The starting design is a nanobody (VHH) with no well-defined position on its target, a single-stranded DNA-binding protein from Hyphomicrobiales. All structures and changes in binding described here are computer predictions, not laboratory measurements.

Target: MSIRNCAEFHIIGNVANIAKLEKVTKVTIAANLRTKKNNNWEDDPHFNTVNIWDKADREYIDGHIQKGDLVRAIGRVRESSYQDANGEKHYVVDLHAKDFARLAKKGE

Starting design: DVQLQESGGGLVQAGGSLRLSCAASGSVSGFREVGWWRQAPGKEREFVARIDAGVLIKLADSVKGRFTISIDSAENTLALQMNRLKPEDTAVYYCFALDYGSYWGQGTQVTVSS

The two are predicted to dock like this:
């Protein structure tokens, strides 16, 4: 079986925020990428919010995942749009998780 | 279906402090943006402060160093701590949330007297 079209993401990073909504849990993950500045390597944190809709994954996160944990999220990428308070249109990337796992507890 | 309710406005002397709160029917940390805008009489509504994705804070230049925005997870409220208030800060302050739609509170009046 082949996949004709694909838009996927793979994030490994530390949990910066968890928000449980009615049908979705949003996990914001900090990926601390290192960058070279003046011949020195520095941390460069990048934040991405992953949407978790699967009930079992949401229950797992609710019971076991906390801010600071090292996690892996894999899923699909989709652009969407919205209008802001001034009526201006903005484009954002939605990350829809298909696989979410803890790799290490905070401080491990 | 998101409802926002502001509180904490009032009258204060210049140099004083106020703390505004915004309660939401959903988790305040789950919005793409959640923040504060204000509108003075005869002026357009202007940006004050926001938190994006529950982690990224942005403040208007005119309030940096004086205002602090935060989320109280226990109360599920967005807060704006306003210190060293000036008469120019007098406005109706609105809570604003954005995800797939835009949501506004009804506003709370802040009046700073000299």
């Amino acid at each position: 079986m082949s996949i004709r079209n694909c838009a996927e993401f793979h994030i490994i990073g530390n949990v910066a925020n968890i928000a449980k909504l009615e049908k979705v849990t949003k996990v914001t993950i900090a990926a601390n990428l290192r960058t070279k500045k003046n011949n020195n390597w520095e941390d460069d944190p990048h934040f991405n919010t992953v949407n978790i809709w699967d009930k079992a994954d949401r229950e797992y996160i609710d019971g076991h995942i906390q801010k600071g944990d090292l996690v892996r999220a894999i899923g699909r990428v989709r652009e969407s749009s919205y209008q802001d308070a001034n009526g201006e249109k903005h484009y954002v990337v939605d990350l829809h998780a298909k696989d979410f796992a803890r790799l290490a507890k905070k401080g491990e | 279906d998101v409802q926002l309710q502001e509180s904490g406005g009032g009258l204060v002397q210049a140099g004083g402090s106020l703390r505004l709160s915004c309660a939401a029917s959903g988790s305040v940390s789950g919005f793409r943006e959640v923040g504060w805008w204000r509108q003075a009489p005869g002026k357009e509504r202007e940006f004050v402060a926001r938190i994006d994705a529950g982690v990224l804070i942005k403040l208007a230049d005119s309030v940096k160093g004086r205002f602090t925005i935060s989320i109280d997870s226990a109360e599920n409220t967005l807060a704006l701590q306003m210190n060293r208030l000036k008469p120019e800060d007098t406005a109706v302050y609105y809570c604003f949330a954005l995800d797939y739609g835009s949501y506004w509170g009804q506003g709370t009046q802040v009046t700073v007297s000299s």

Residues are numbered sequentially along each chain, not by an antibody scheme. Every edit is to the binder, whose three binding loops are CDR1, CDR2 and CDR3.

## Candidate 1

Problem: S27G removes a hydroxyl from CDR1, G54R adds positive charge to CDR2, and L98F and S102E give CDR3 a ring and an acid. None of the old residues has a reliable contact. How does the candidate compare with the start?

Solution: Predicted affinity is lower, and the edits are dropped. The binder's position remains uncertain, so contacts cannot explain the result.

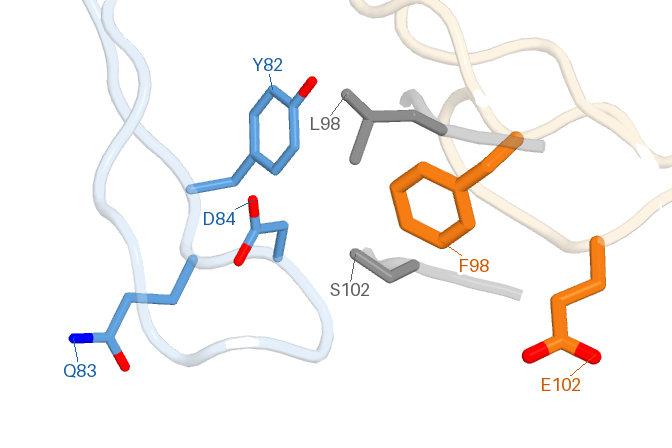
L98F and S102E near target Tyr82, Gln83 and Asp84, with old side chains in gray, new ones in orange and target residues in blue. Each close-up shows one of several predicted models, with close polar atoms joined by dashes; some don't hold up in repeat predictions, and the text doesn't count them.

## Candidate 2

Problem: G54L puts a hydrophobic side chain on a CDR2 glycine with no established partner. What follows?

Solution: The candidate has lower predicted affinity and no settled position, so the start is kept. The loop may need glycine's flexibility, though no contact shows this.

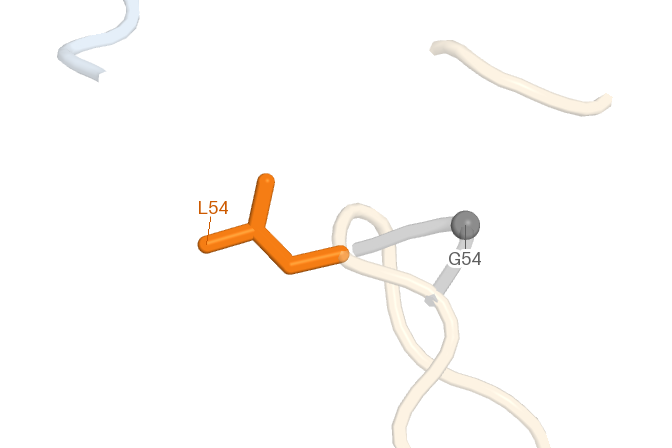
G54L, with the old binder laid onto the new pose and no target residue close enough to draw.

## Candidate 3

Problem: S29T adds a methyl group in CDR1, while R32F in CDR1 and D99N in CDR3 each remove a charge. The old residues' contacts are undefined. Does the combination help?

Solution: No, predicted affinity is lower and the start stands. Without a dependable interface, no single edit can be blamed.

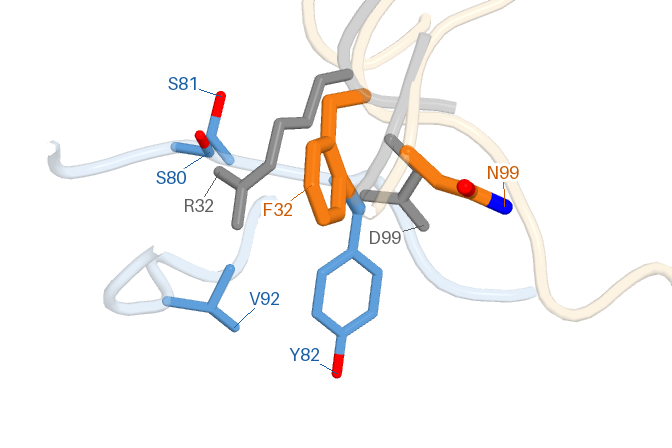
R32F and D99N near target Ser80, Ser81, Tyr82 and Val92, with the old binder laid onto the new pose.

## Candidate 4

Problem: G30L in CDR1 and A53V in CDR2 add hydrophobic bulk, while G54K in CDR2 and L98K in CDR3 add positive charge. None of these sites has a known partner. What is the effect?

Solution: Predicted affinity comes out lower, and the edits are discarded. The binder's placement is too uncertain to suggest why.

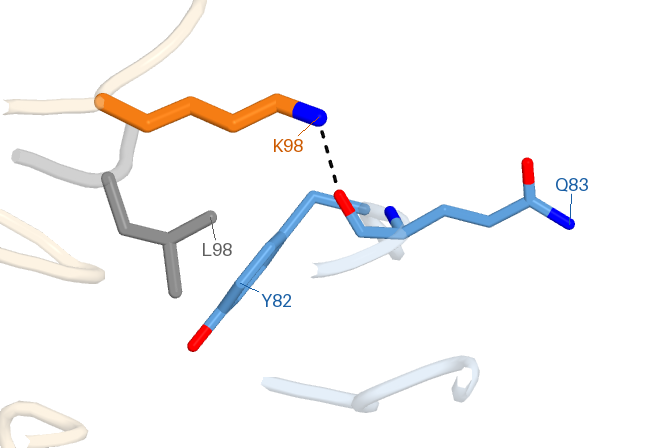
L98K near target Tyr82 and Gln83.

## Candidate 5

Problem: G26W and F31Y add a large ring and a hydroxyl to CDR1, and L98I shifts a side-chain branch in CDR3. The old residues have no defined contacts. What happens?

Solution: Predicted affinity is much higher, making this the best design so far. The binder now has a clear position. Its Trp26 lies against target Lys20, Leu21 and Glu22, its Tyr31 against Leu21, and its Ile98 against Tyr82, Asp84 and Ala85. Nonpolar packing on two separate stretches of the target probably anchors it, although the edits' contributions cannot be separated.

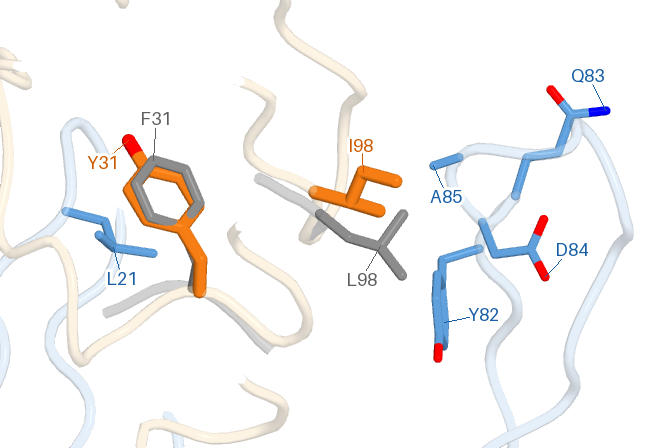
L98I and F31Y with target Leu21, Tyr82, Asp84 and Ala85.

## Candidate 6

Problem: V28I enlarges a CDR1 residue that makes no lasting contact with the target. How does the design respond?

Solution: Predicted affinity is higher, and V28I is carried forward. Ile28 has no steady target contact either, but binder Ser27 now rests on target Lys20, and binder Tyr100 hydrogen-bonds to target Asn51. Framework Trp37 loses its contact with target Asn86. The extra carbon may act indirectly, by adjusting how the loop sits.

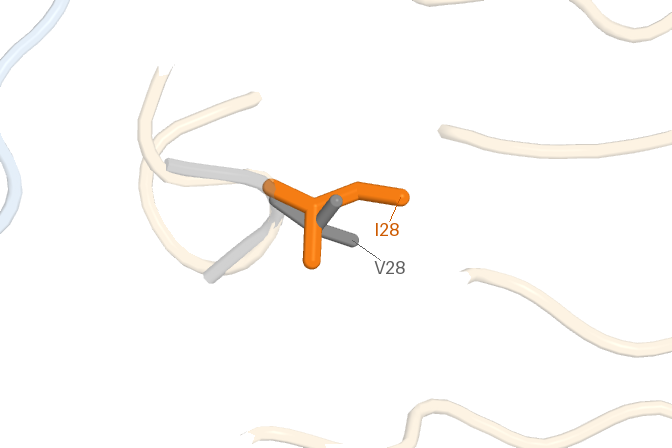
V28I, with no target residue near enough to show.

## Candidate 7

Problem: S27A, F96I, I98H and D99N come together. Binder Ser27 touches target Ala19 and Lys20 and hydrogen-bonds to the Lys20 backbone. In CDR3, Phe96 touches target Ala85, Ile98 covers Tyr82, Asp84 and Ala85, and Asp99 meets Leu21 and forms a salt bridge with Lys26. What is the result?

Solution: With much lower predicted affinity, the candidate is dropped. The binder no longer settles in one place. Losing the Ser27 hydroxyl or putting polar histidine at a packing site could be responsible, but neither is tested alone.

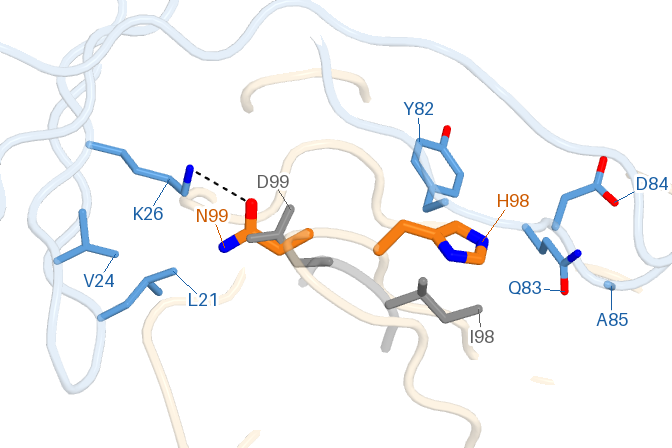
I98H and D99N with target Leu21, Lys26, Tyr82, Asp84 and Ala85.

## Candidate 8

Problem: Y31P replaces the CDR1 tyrosine that rests on target Leu21. What does proline do here?

Solution: It leaves predicted affinity much lower, so Tyr31 stays. The binder's position becomes uncertain. Proline lacks tyrosine's broad surface and restricts the backbone, so it probably disturbs both packing and loop shape.

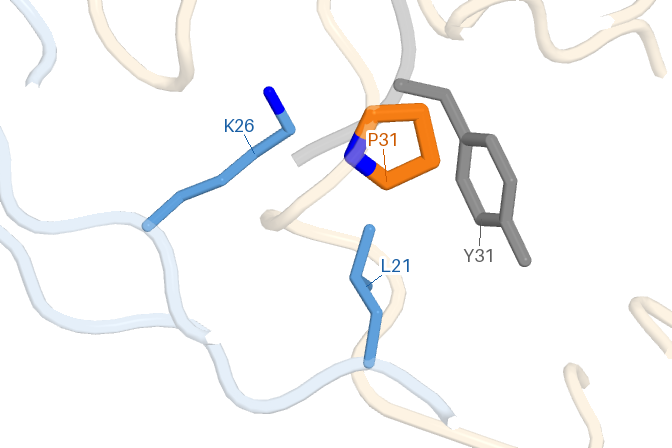
Y31P near target Leu21 and Lys26.

## Candidate 9

Problem: R32F replaces a CDR1 arginine that touches target Tyr82 and lies near target Lys26, also positive. D52I replaces a CDR2 aspartate with no steady partner. How does the pair fare?

Solution: Both edits are kept, as predicted affinity is higher. Phe32 fits against target Tyr82 and Val92, while Ile52 only grazes Tyr82. Exchanging charge repulsion for hydrophobic packing is a plausible reason. R32F also appeared in candidate 3, so any benefit seems to depend on context.

Elsewhere, binder Ser29 and Glu33 gain hydrogen bonds to target Asn17 and Tyr82 respectively, and binder Arg50 forms a salt bridge with target Asp84. Glu33 gives up packing on Asp84 and a bond to the target's Ala85 backbone, and binder Tyr100 loses its bond to target Asn51.

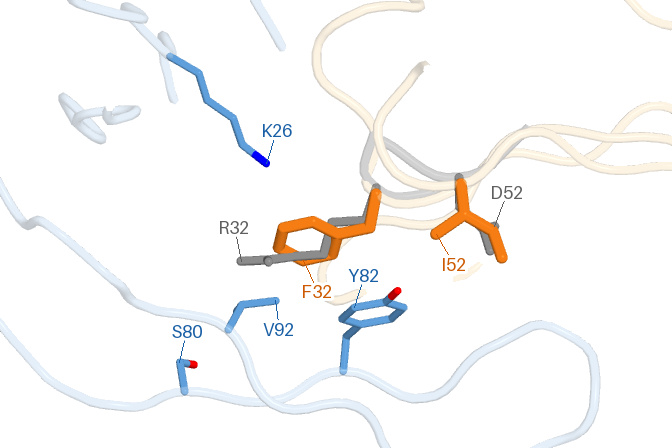
R32F and D52I with target Lys26, Ser80, Tyr82 and Val92.

## Candidate 10

Problem: Y100L exchanges the CDR3 tyrosine lying against target Ser80 for a branched hydrophobic residue. Which way does the prediction move?

Solution: Predicted affinity is far lower, and Tyr100 is retained. The binder loses its defined placement, suggesting that leucine cannot supply the reach, flat ring or hydroxyl that suits this partly polar surface.

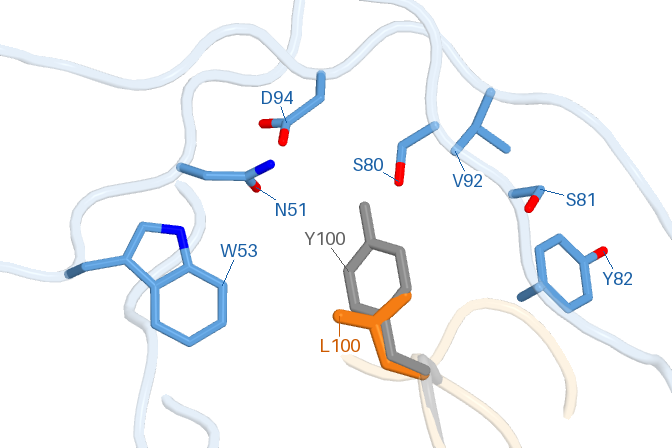
Y100L laid onto the earlier design's pose, near target Asn51, Trp53, Ser80, Ser81 and Tyr82.

## Candidate 11

Problem: The edits are W26G, I57T, D99E and Y100R. Binder Trp26 covers target Lys20 through Glu22, and Ile57 in CDR2 has no stable contact. Binder Asp99 meets target Leu21 and Lys26, and Tyr100 meets Ser80. What should we expect?

Solution: Much lower predicted affinity rules the candidate out. No reliable interface remains. Removing two aromatic contacts is a likely cause, though the other edits may contribute.

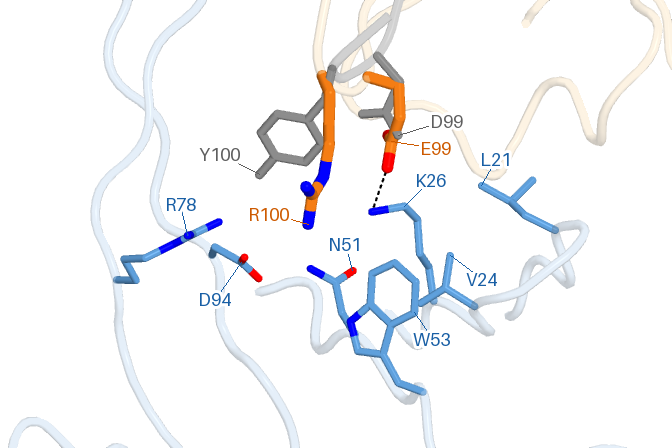
Y100R and D99E with target Leu21, Lys26, Asn51, Trp53 and Arg78.

## Candidate 12

Problem: S27I, Y100W and S102N each enlarge a side chain. Binder Ser27 lies on target Ala19 and Lys20, bonding to the latter through both backbone and hydroxyl. Binder Tyr100 touches target Ser80, and Ser102 brushes Gln83. Is the design improved?

Solution: Predicted affinity is lower, so nothing is carried forward. Ile27 keeps the Ala19 contact and backbone bond but loses the side-chain bond and packing with Lys20. Trp100 reaches target Trp53 and hydrogen-bonds to Ser80, while Asn102 still only brushes Gln83. Binder Ser29 loses its bond to target Asn17, and binder Asp99 its packing on Leu21. These losses may outweigh whatever tryptophan adds.

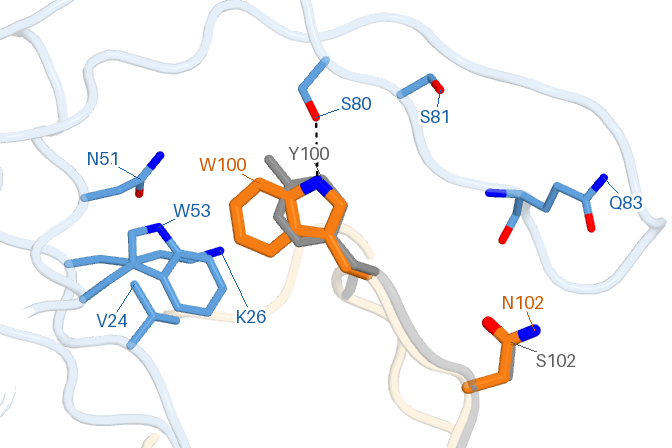
Y100W and S102N with target Asn51, Trp53, Ser80 and Gln83.

## Candidate 13

Problem: G30S and Y31P alter neighbours in CDR1. The Gly30 backbone hydrogen-bonds to target Lys26, and Tyr31 sits on target Leu21. What do they do together?

Solution: Predicted affinity ends up much lower, and both are discarded. Ser30 bonds to target Asn17 instead of Lys26, and Pro31 has no steady contact. Binder Tyr103 gains contact with target Glu22, but binder Asp1 and Trp26 lose theirs, and Ser27 comes off target Ala19. CDR1 appears to be disturbed, and given candidate 8, proline alone might account for that.

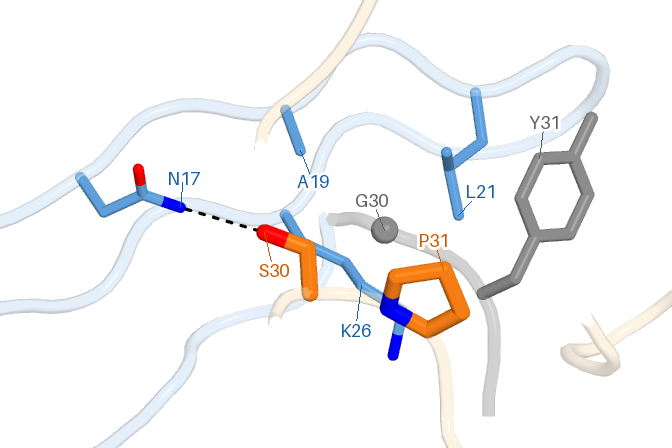
G30S and Y31P with target Asn17, Ala19, Leu21 and Lys26.

## Candidate 14

Problem: This candidate combines S29T, R50K, F96I and D99N. Binder Ser29 bonds to target Asn17, and Phe96 touches Ala85. Binder Arg50, in CDR2, and Asp99 form salt bridges with target Asp84 and Lys26 respectively, with Asp99 also touching Leu21. How does it compare?

Solution: Higher predicted affinity makes it the best design so far. Thr29 and Ile96 preserve the old contacts, and Asn99 stays on Leu21 while hydrogen-bonding to Lys26. Lys50 only skims Asp84, and binder Tyr100 comes off target Ser80. Both salt bridges seem dispensable, but the contacts do not explain the gain. F96I and D99N were also in candidate 7, which points toward S27A or I98H as the trouble there, although the background differs.

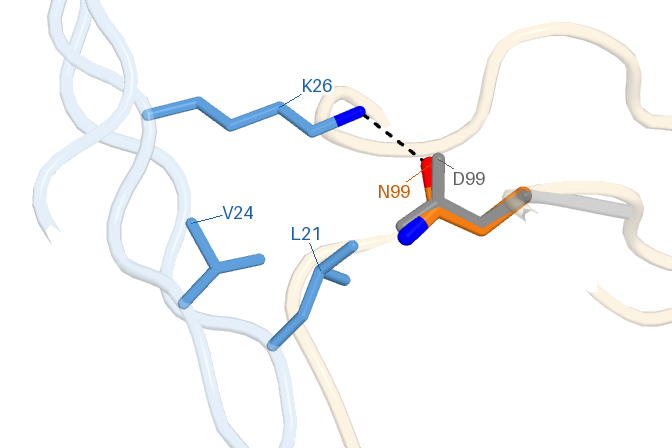
D99N with target Leu21, Val24 and Lys26.

## Candidate 15

Problem: S27N, T29N and F32Y put two amides and a hydroxyl into CDR1. Ser27 engages target Ala19 and Lys20, Thr29 bonds to target Asn17, and Phe32 lies against target Tyr82 and Val92. What changes?

Solution: Predicted affinity is far lower, so the edits are dropped. The binder can no longer be placed reliably. Asparagine may fit poorly along the target strand, or the hydroxyl may be unwelcome beside nonpolar Val92.

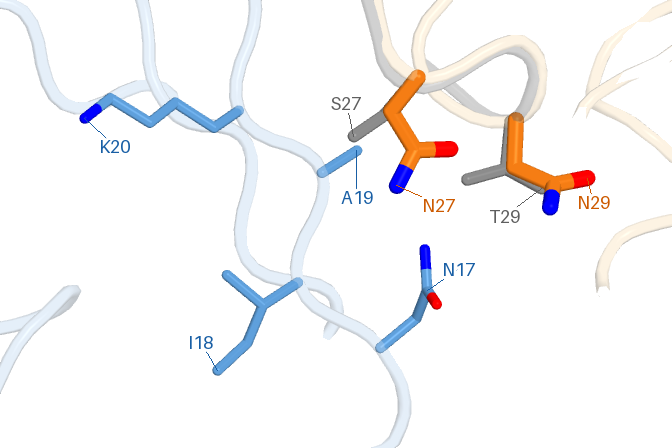
S27N and T29N with target Asn17, Ile18, Ala19 and Lys20.

## Candidate 16

Problem: G30R adds a long, positive side chain where the CDR1 backbone bonds to target Lys26. What is its effect?

Solution: This edit alone gives much lower predicted affinity, and Gly30 stays. The defined interface disappears. Arginine may crowd the site, repel Lys26 or disfavor a backbone shape that glycine allows.

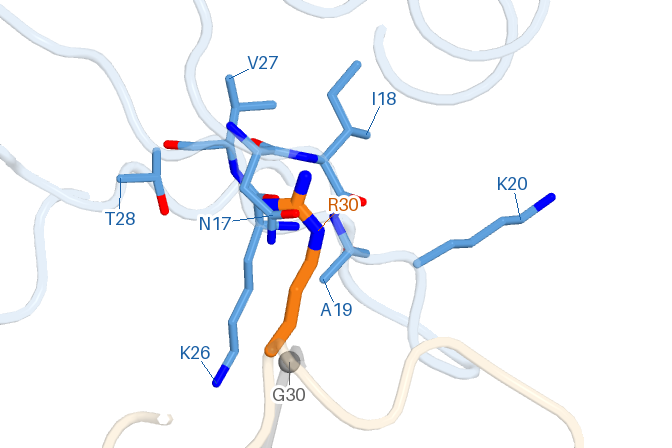
G30R laid onto the earlier design's pose, near target Asn17, Ala19, Lys26 and Thr28.

## Candidate 17

Problem: S27T adds a methyl to the serine that touches target Ala19 and Lys20 and bonds to the Lys20 backbone. Y31H shrinks the ring resting on target Leu21. How do these edits fare?

Solution: Predicted affinity is much lower, and neither is kept. Thr27 preserves the hydrogen bonds and Ala19 contact, and His31 still meets Leu21. However, Thr27 does not rest against Lys20, and binder Asp1 loses its bond to target Glu22. These modest changes do not fully explain so large a drop, though the precise fit may matter.

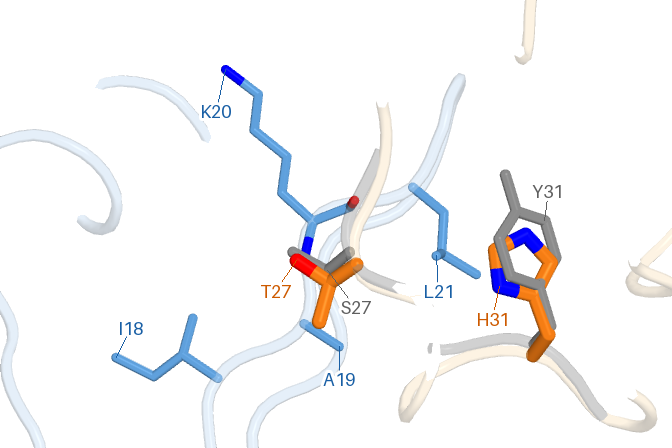
S27T and Y31H with target Ile18, Ala19, Lys20 and Leu21.

## The resulting design

The best design overall is candidate 14, with much higher predicted affinity than the start and a well-defined modelled interface. It carries G26W, V28I, S29T, F31Y, R32F, R50K, D52I, F96I, L98I and D99N.

Final design: DVQLQESGGGLVQAGGSLRLSCAASWSITGYFEVGWWRQAPGKEREFVAKIIAGVLIKLADSVKGRFTISIDSAENTLALQMNRLKPEDTAVYYCIAINYGSYWGQGTQVTVSS

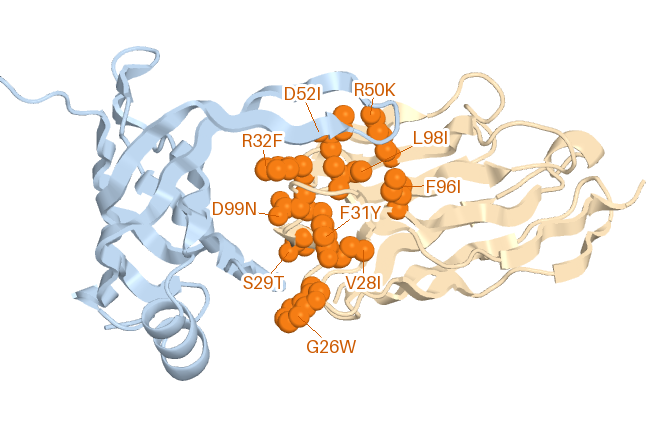
The whole final complex, with the target in pale blue, the binder in pale orange and side chains that differ from the start as orange spheres.

## What this target wants

The predictions favor a binder that grips two patches. Along target Asn17 to Lys26, CDR1 does most of the work, with large aromatics at binder positions 26 and 31, serine at 27 against the Lys20 backbone, a small hydroxyl residue at 29 and glycine at 30. Isoleucine at 28 seems to help indirectly, and neutral asparagine at 99 suffices to engage target Lys26.

Around target Tyr82, Ala85 and Val92, they favor hydrophobic packing from binder Phe32, Ile96 and Ile98, supported by Glu33 and framework Trp37. Tyrosine is preferred at binder position 100, where it finally lies against target Ser81.

The clearest things to avoid, each tested alone, are proline at 31, arginine at 30 and leucine at 100. Every candidate that replaces Ser27 also has lower predicted affinity, though always alongside other edits. Overall, the predictions favor preserving CDR1's close fit and the aromatic contacts over preserving salt bridges.